Nanobody design against a VOC family protein from Bacteroidota

The target is a VOC family protein from Bacteroidota: MAQINAYLTFAGKCREAMTFYRECLGGELEFIVIEDSPMAGHFPAELQKSILHSSLAKGNLILLATDMTGPDGMVKGNNVSLSVTCDSEAEMNDYFSALSAGGKVTYPLEDFFAGRMGSLVDKFGMYWSVYYDKKSGQ

The starting nanobody, numbered sequentially along its chain, is: QVQLQESGGGLVQAGGSLRLSCAASAALVGLEYVGWYRQAPGKERAAAAAAFGPFYYYAADSVKGRFTISRDNAKNTVYLQMNSLKPEDTAVYYCAALRLFIKVQEYWGQGTQVTVSS

All structures and outcomes here are computed predictions, not measurements.

Step 1 mutates the binder's CDR3: F to G at position 101, I to L at 102 and E to Y at 106. The combination is predicted to be neutral, and the starting design remains the reference. G101 gives up packing against target N5 and L64, but the backbone hydrogen bonds from positions 101 and 102 to target H53 and S55 survive, which may explain the tolerance. Y106 still meets target P38.

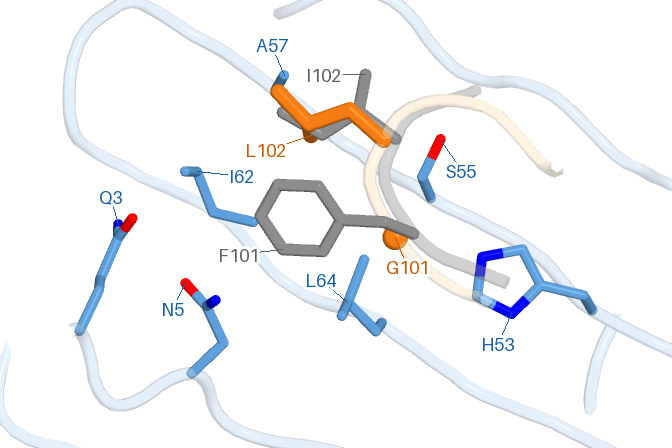
I to L at 102 and F to G at 101 near target H53, S55 and L64, with old side chains gray, new ones orange and target residues blue. Each close-up shows one of several predicted models, with close polar atoms joined by dashes; the description keeps to bonds found in a majority of the models.

Step 2 tries E to D at position 32, F to D at 101, V to L at 104 and E to F at 106. This is expected to hurt, and no reliable binding pose emerges. Aspartate would put a charge where the binder's F101 covers target L64, plausibly a greater cost than simply removing the ring.

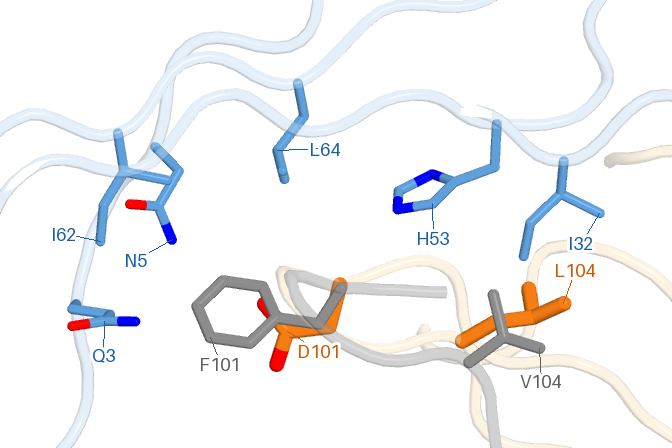
F to D at 101 and V to L at 104, with target N5, I32, H53 and L64.

Step 3 combines P to F at position 54, Y to N at 58, F to W at 101 and E to Y at 106. The set is predicted to be beneficial and becomes the reference. In CDR3, W101 keeps the old contacts and also reaches target I62, suggesting that a broader ring suits this largely hydrophobic strand surface. Y106 stays against target P38. In CDR2, F54 finds no lasting partner, and N58 only grazes target H42, where tyrosine lay against H42, F43 and P44. No single mutation can be credited.

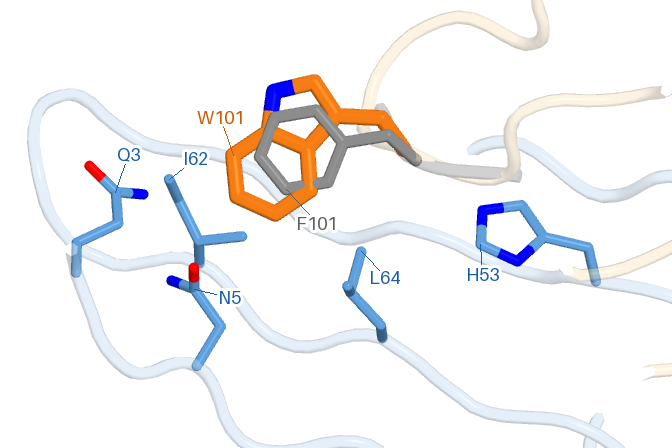
F to W at 101 beside target N5, H53, I62 and L64.

Step 4 introduces Y to R at position 33, F to L at 55, Y to S at 57 and K to Y at 103. These are expected to hurt badly, leaving the binder's placement uncertain. They remove rings that rest on target M39, T69 and F43, along with the CDR3 salt bridge to target E30. Any of these losses could matter.

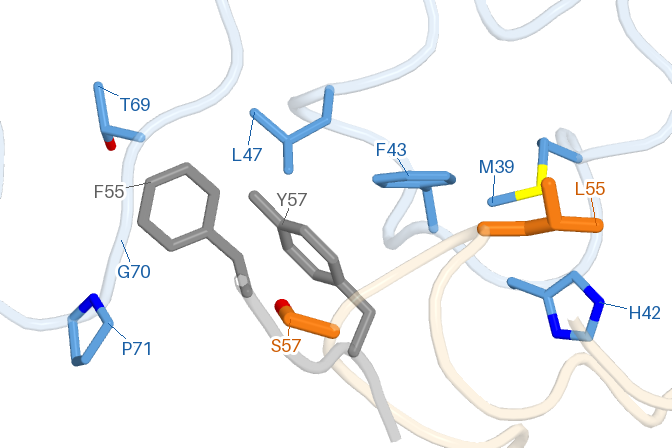
F to L at 55 and Y to S at 57, overlaid on the reference pose near target F43 and T69.

Step 5 makes G to Y at position 35, F to L at 55, L to P at 100 and Y to W at 106. The prediction is strongly deleterious, with no dependable pose. Tyrosine may not fit where CDR1's G35 approaches target H42, and proline could distort CDR3 where leucine lies against target H53.

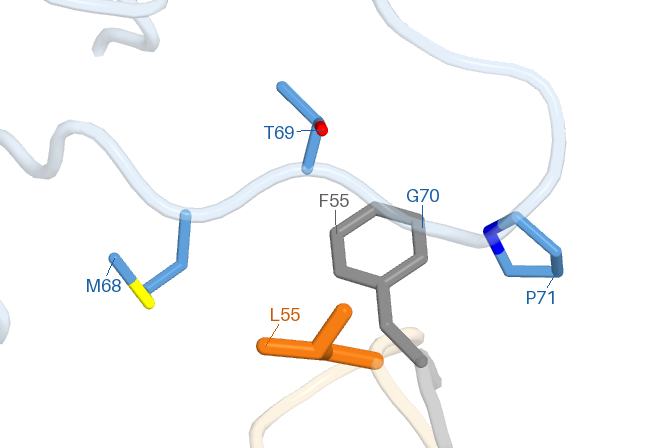
F to L at 55 beside target M68 through P71.

Step 6 brings Y to Q at position 33, I to F at 102 and Y to F at 106. It is expected to hurt greatly, and the complex cannot be modelled confidently. In the reference, binder I102 sits against target A57 and I62 while its backbone bonds to S55. A rigid ring might crowd that arrangement.

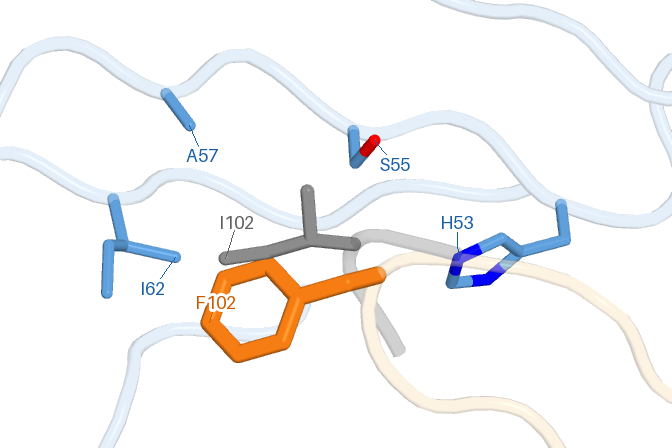
I to F at 102 among target S55, A57 and I62.

Step 7 tests Y to R at position 33, F to G at 55, N to Y at 58 and L to F at 100. Together they are predicted to be highly deleterious. Arginine brings charge beside the nonpolar target M39, and phenylalanine adds bulk at target H53, but without a credible pose these explanations are tentative.

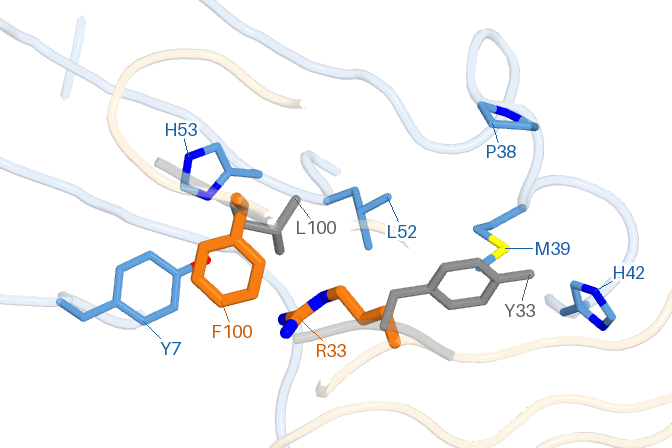
L to F at 100 and Y to R at 33, with target Y7, M39, H42 and H53.

Step 8 changes Y to K at position 33, F to L at 52, Y to F at 57 and W to R at 101. This is expected to hurt severely and yields no trustworthy pose. Positive side chains replace rings facing target M39 and the I62 and L64 patch, probably a poor match for both hydrophobic surfaces.

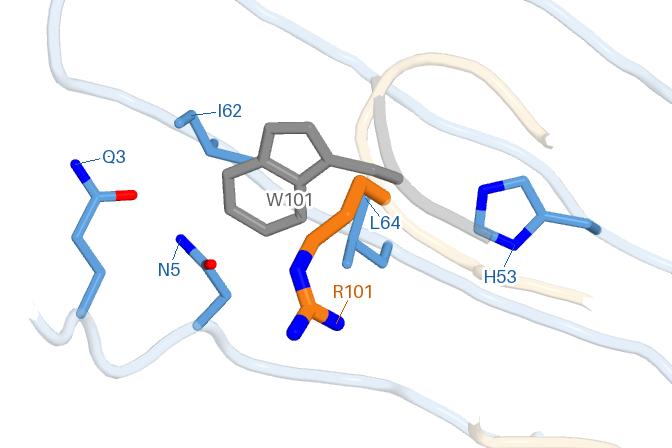
W to R at 101 near target N5, I62 and L64.

Step 9 applies A to K at position 50, F to P at 52, Y to V at 57 and V to I at 104. A large deleterious effect is predicted, with the binding mode unresolved. The CDR3 mutation, facing target I32 and H53, is conservative. CDR2 seems the likelier cause: lysine replaces a small residue against target H42, proline constrains the backbone, and the ring on target F43 disappears.

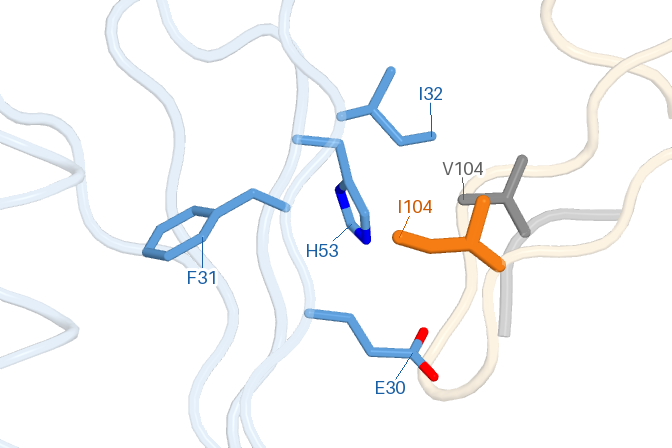
V to I at 104 beside target I32 and H53.

Step 10 makes L to V at position 28, F to G at 55 and Q to S at 105. These are expected to help, and all are carried forward. Binder positions 28 and 105 have no stable target contact before or after. In CDR2, G55 gives up packing on target T69 and only brushes P71, while binder N58 gains a hydrogen bond to the target H42 backbone. Framework Y37 loses contacts with target P38 and the M39 backbone. Glycine may let CDR2 settle differently, though the contacts do not clearly explain the gain.

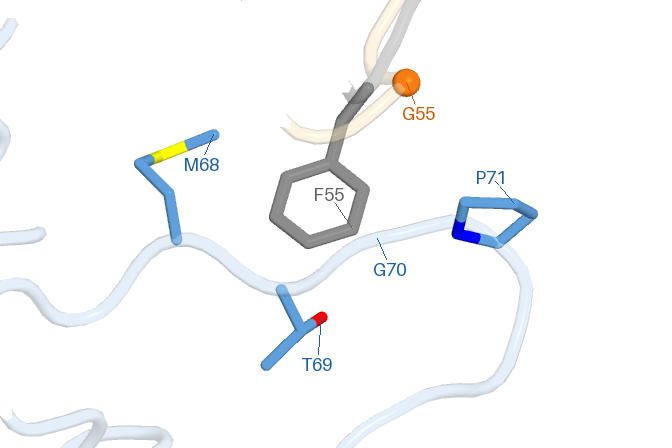
F to G at 55 alongside target T69, G70 and P71.

Step 11 tries Y to F at position 33, N to S at 58 and L to Y at 100. The result is predicted to be strongly deleterious, and no convincing pose is found. The binder's Y33 hydroxyl and N58 amide both go, from residues that hydrogen-bond to target H42. Tyrosine may also be too bulky for leucine's place against target H53.

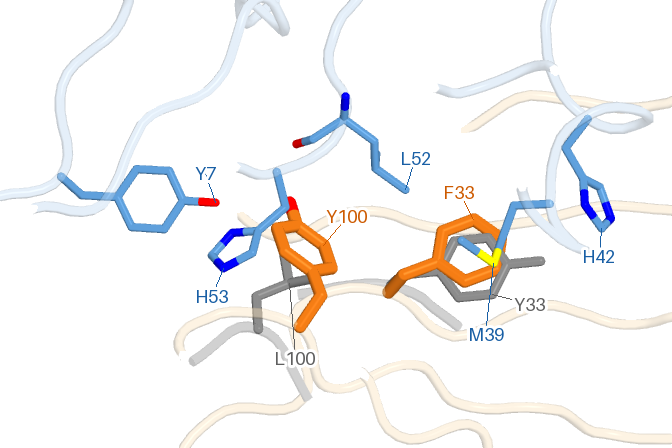
Y to F at 33 and L to Y at 100, overlaid on the reference pose near target M39, H42 and H53.

Step 12 combines Y to L at position 56, L to Y at 100, V to S at 104 and Y to I at 106. It is expected to hurt considerably, with the binder's position in doubt. CDR2 loses a ring that touches target F43, L47 and M68, and polar serine is probably a poor substitute for valine against target I32.

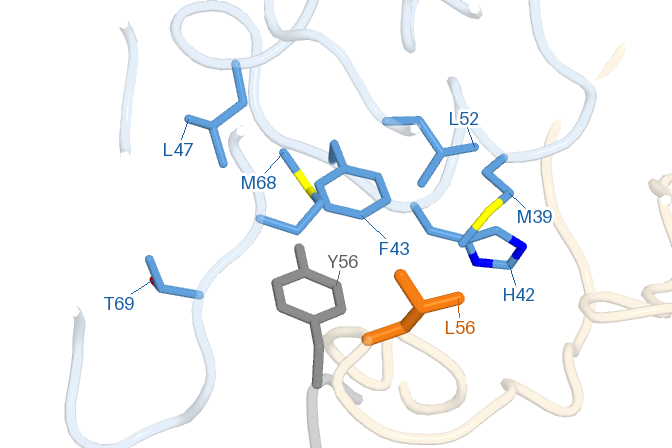
Y to L at 56 among target F43, L47 and M68.

Step 13 introduces F to M at position 52, K to N at 103 and Y to M at 106. The prediction is deleterious. M52 loses the ring's packing against target F43 and L52, and the shorter, uncharged N103 cannot keep the salt bridge to target E30. M106 still reaches target P38. Binder A47 and A50 also leave target H42 as binder A48 meets it, so the cost may be spread across the interface.

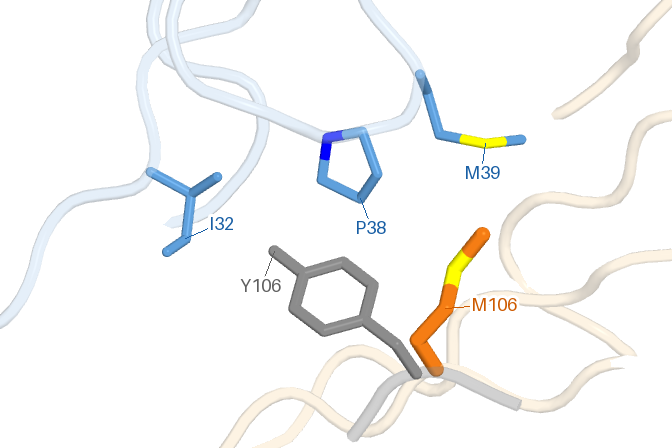
Y to M at 106 near target I32, P38 and M39.

Step 14 changes V to S at position 29, Y to G at 33, G to P at 53 and I to L at 102. This is predicted to be beneficial and gives a new reference. G33 abandons target M39 and H42, so the CDR1 tyrosine is dispensable here, although every earlier set that replaced it fared badly. L102 keeps its backbone bond to target S55 and its packing on A57, but leaves I62. S29 and P53 make no steady contact. Proline may reshape CDR2, since F54 takes over from Y56 against target M68. Binder L100 also gains contact with target Y7.

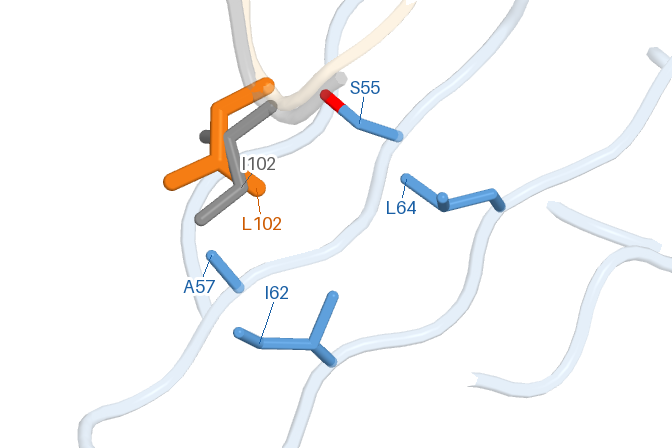
I to L at 102 beside target S55, A57 and I62.

Step 15 makes G to S at position 30, E to D at 32 and Y to R at 57. The mutations are expected to help and join the reference. None of these CDR1 and CDR2 positions consistently touches the target before or after, so direct contacts do not explain the improvement.

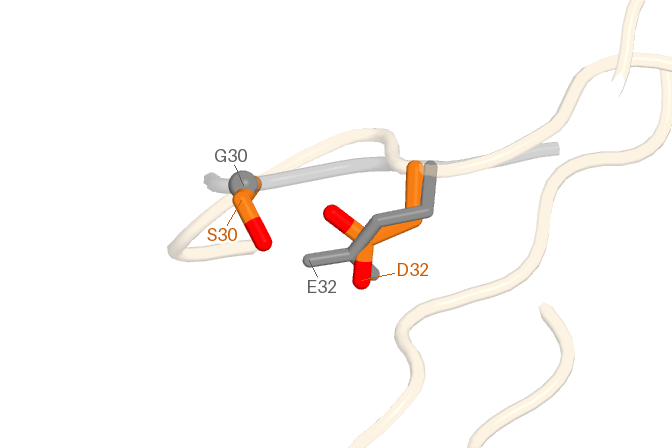
G to S at 30 and E to D at 32, with no target residue close enough to draw.

Step 16 tests F to L at position 54, Y to N at 56 and L to M at 102. A strongly deleterious outcome is predicted, without a reliable pose. In the reference, binder F54 now lies against target Y7 and T66 and shares a backbone hydrogen bond with G70, while binder Y56 covers target F43 and L47 and bonds to the H42 backbone. Smaller side chains probably cannot fill the space of these CDR2 rings.

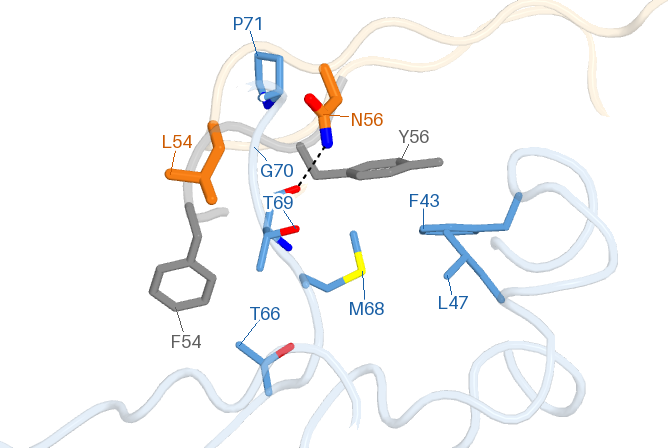
F to L at 54 and Y to N at 56, with target F43, L47, T66 and G70.

Step 17 applies F to I at position 52, W to L at 101, L to T at 102 and K to R at 103. This is expected to hurt substantially. The CDR3 backbone bonds to target H53 and S55 persist, but L101 loses the packing on target N5, I62 and L64, and R103 scarcely reaches target E30 despite its charge. Binder I52 loses target M68, and hydrogen bonds from binder Y37 to target H42 and binder F54 to target G70 disappear. New contacts, including T102 with target I62, apparently do not compensate.

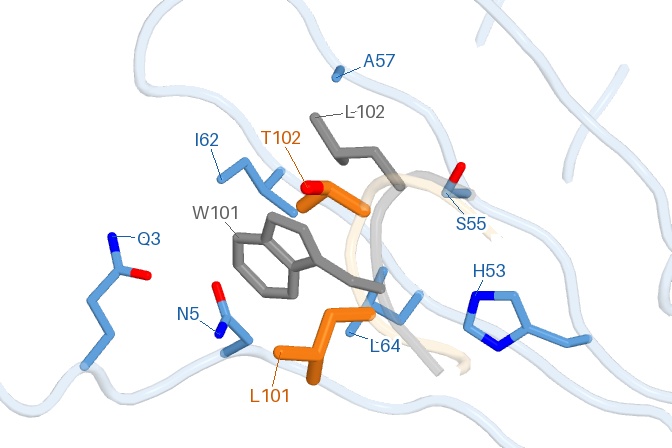
W to L at 101 and L to T at 102 near target H53, S55, I62 and L64.

Step 18 tries G to H at position 35, G to S at 55 and Y to L at 106. The set is predicted to be very deleterious, and its pose is uncertain. Histidine may crowd target H42, as suspected for tyrosine at the same position, and CDR3 loses the ring lying against target P38 and M39.

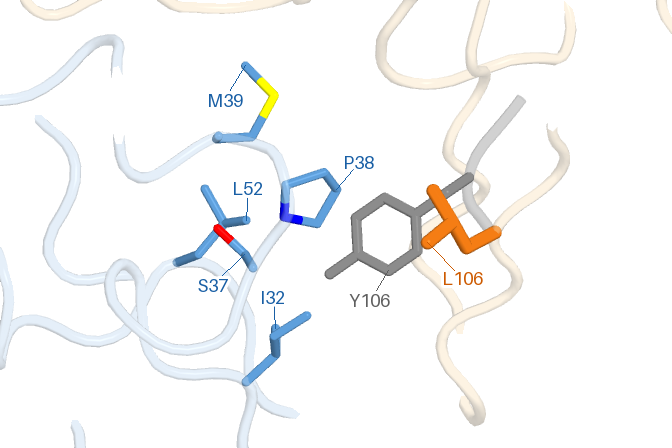
Y to L at 106 beside target P38 and M39.

The best design carries the mutations of steps 3, 10, 14 and 15. It is predicted to be far better than the start, with moderate confidence in its modelled interface: QVQLQESGGGLVQAGGSLRLSCAASAAVSSLDGVGWYRQAPGKERAAAAAAFPFGYRNAADSVKGRFTISRDNAKNTVYLQMNSLKPEDTAVYYCAALRLWLKVSYYWGQGTQVTVSS

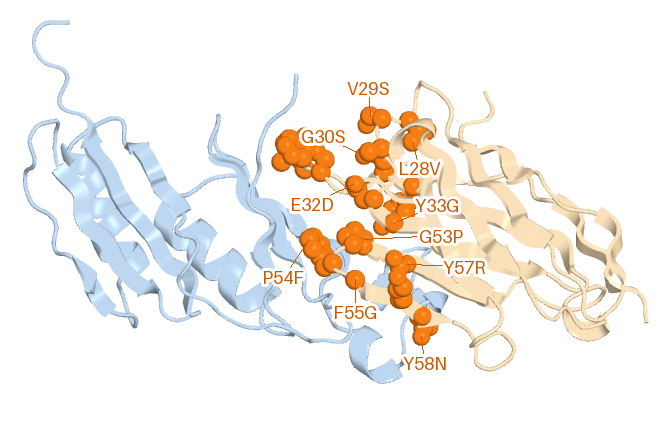
The final complex, with the target pale blue, the binder pale orange and side chains that differ from the start as orange spheres.

The predictions favor a CDR3 whose backbone at positions 101 and 102 hydrogen-bonds to target H53 and S55, with hydrophobic side chains around it. These are leucine at 100 against target Y7 and H53, tryptophan at 101 over N5, I62 and L64, leucine or isoleucine at 102 by A57, and valine at 104 by I32. Lysine at 103 pairs with target E30, and tyrosine at 106 covers target P38 and M39.

In CDR2, they favor aromatic rings at 52 for target M39, F43 and M68, at 54 for Y7 and T66, and at 56 for F43 and L47, with glycine at 55. Target H42 is best surrounded by small binder residues at 35, 47 and 50 and by hydrogen bonds from Y37 and N58.

The predictions disfavor bulk at binder positions 35 and 50, proline or rings at 100, charge at 101, and loss of K103 or the rings at 52, 54 and 56. Every step changes several residues at once, so each preference is an inference from combinations.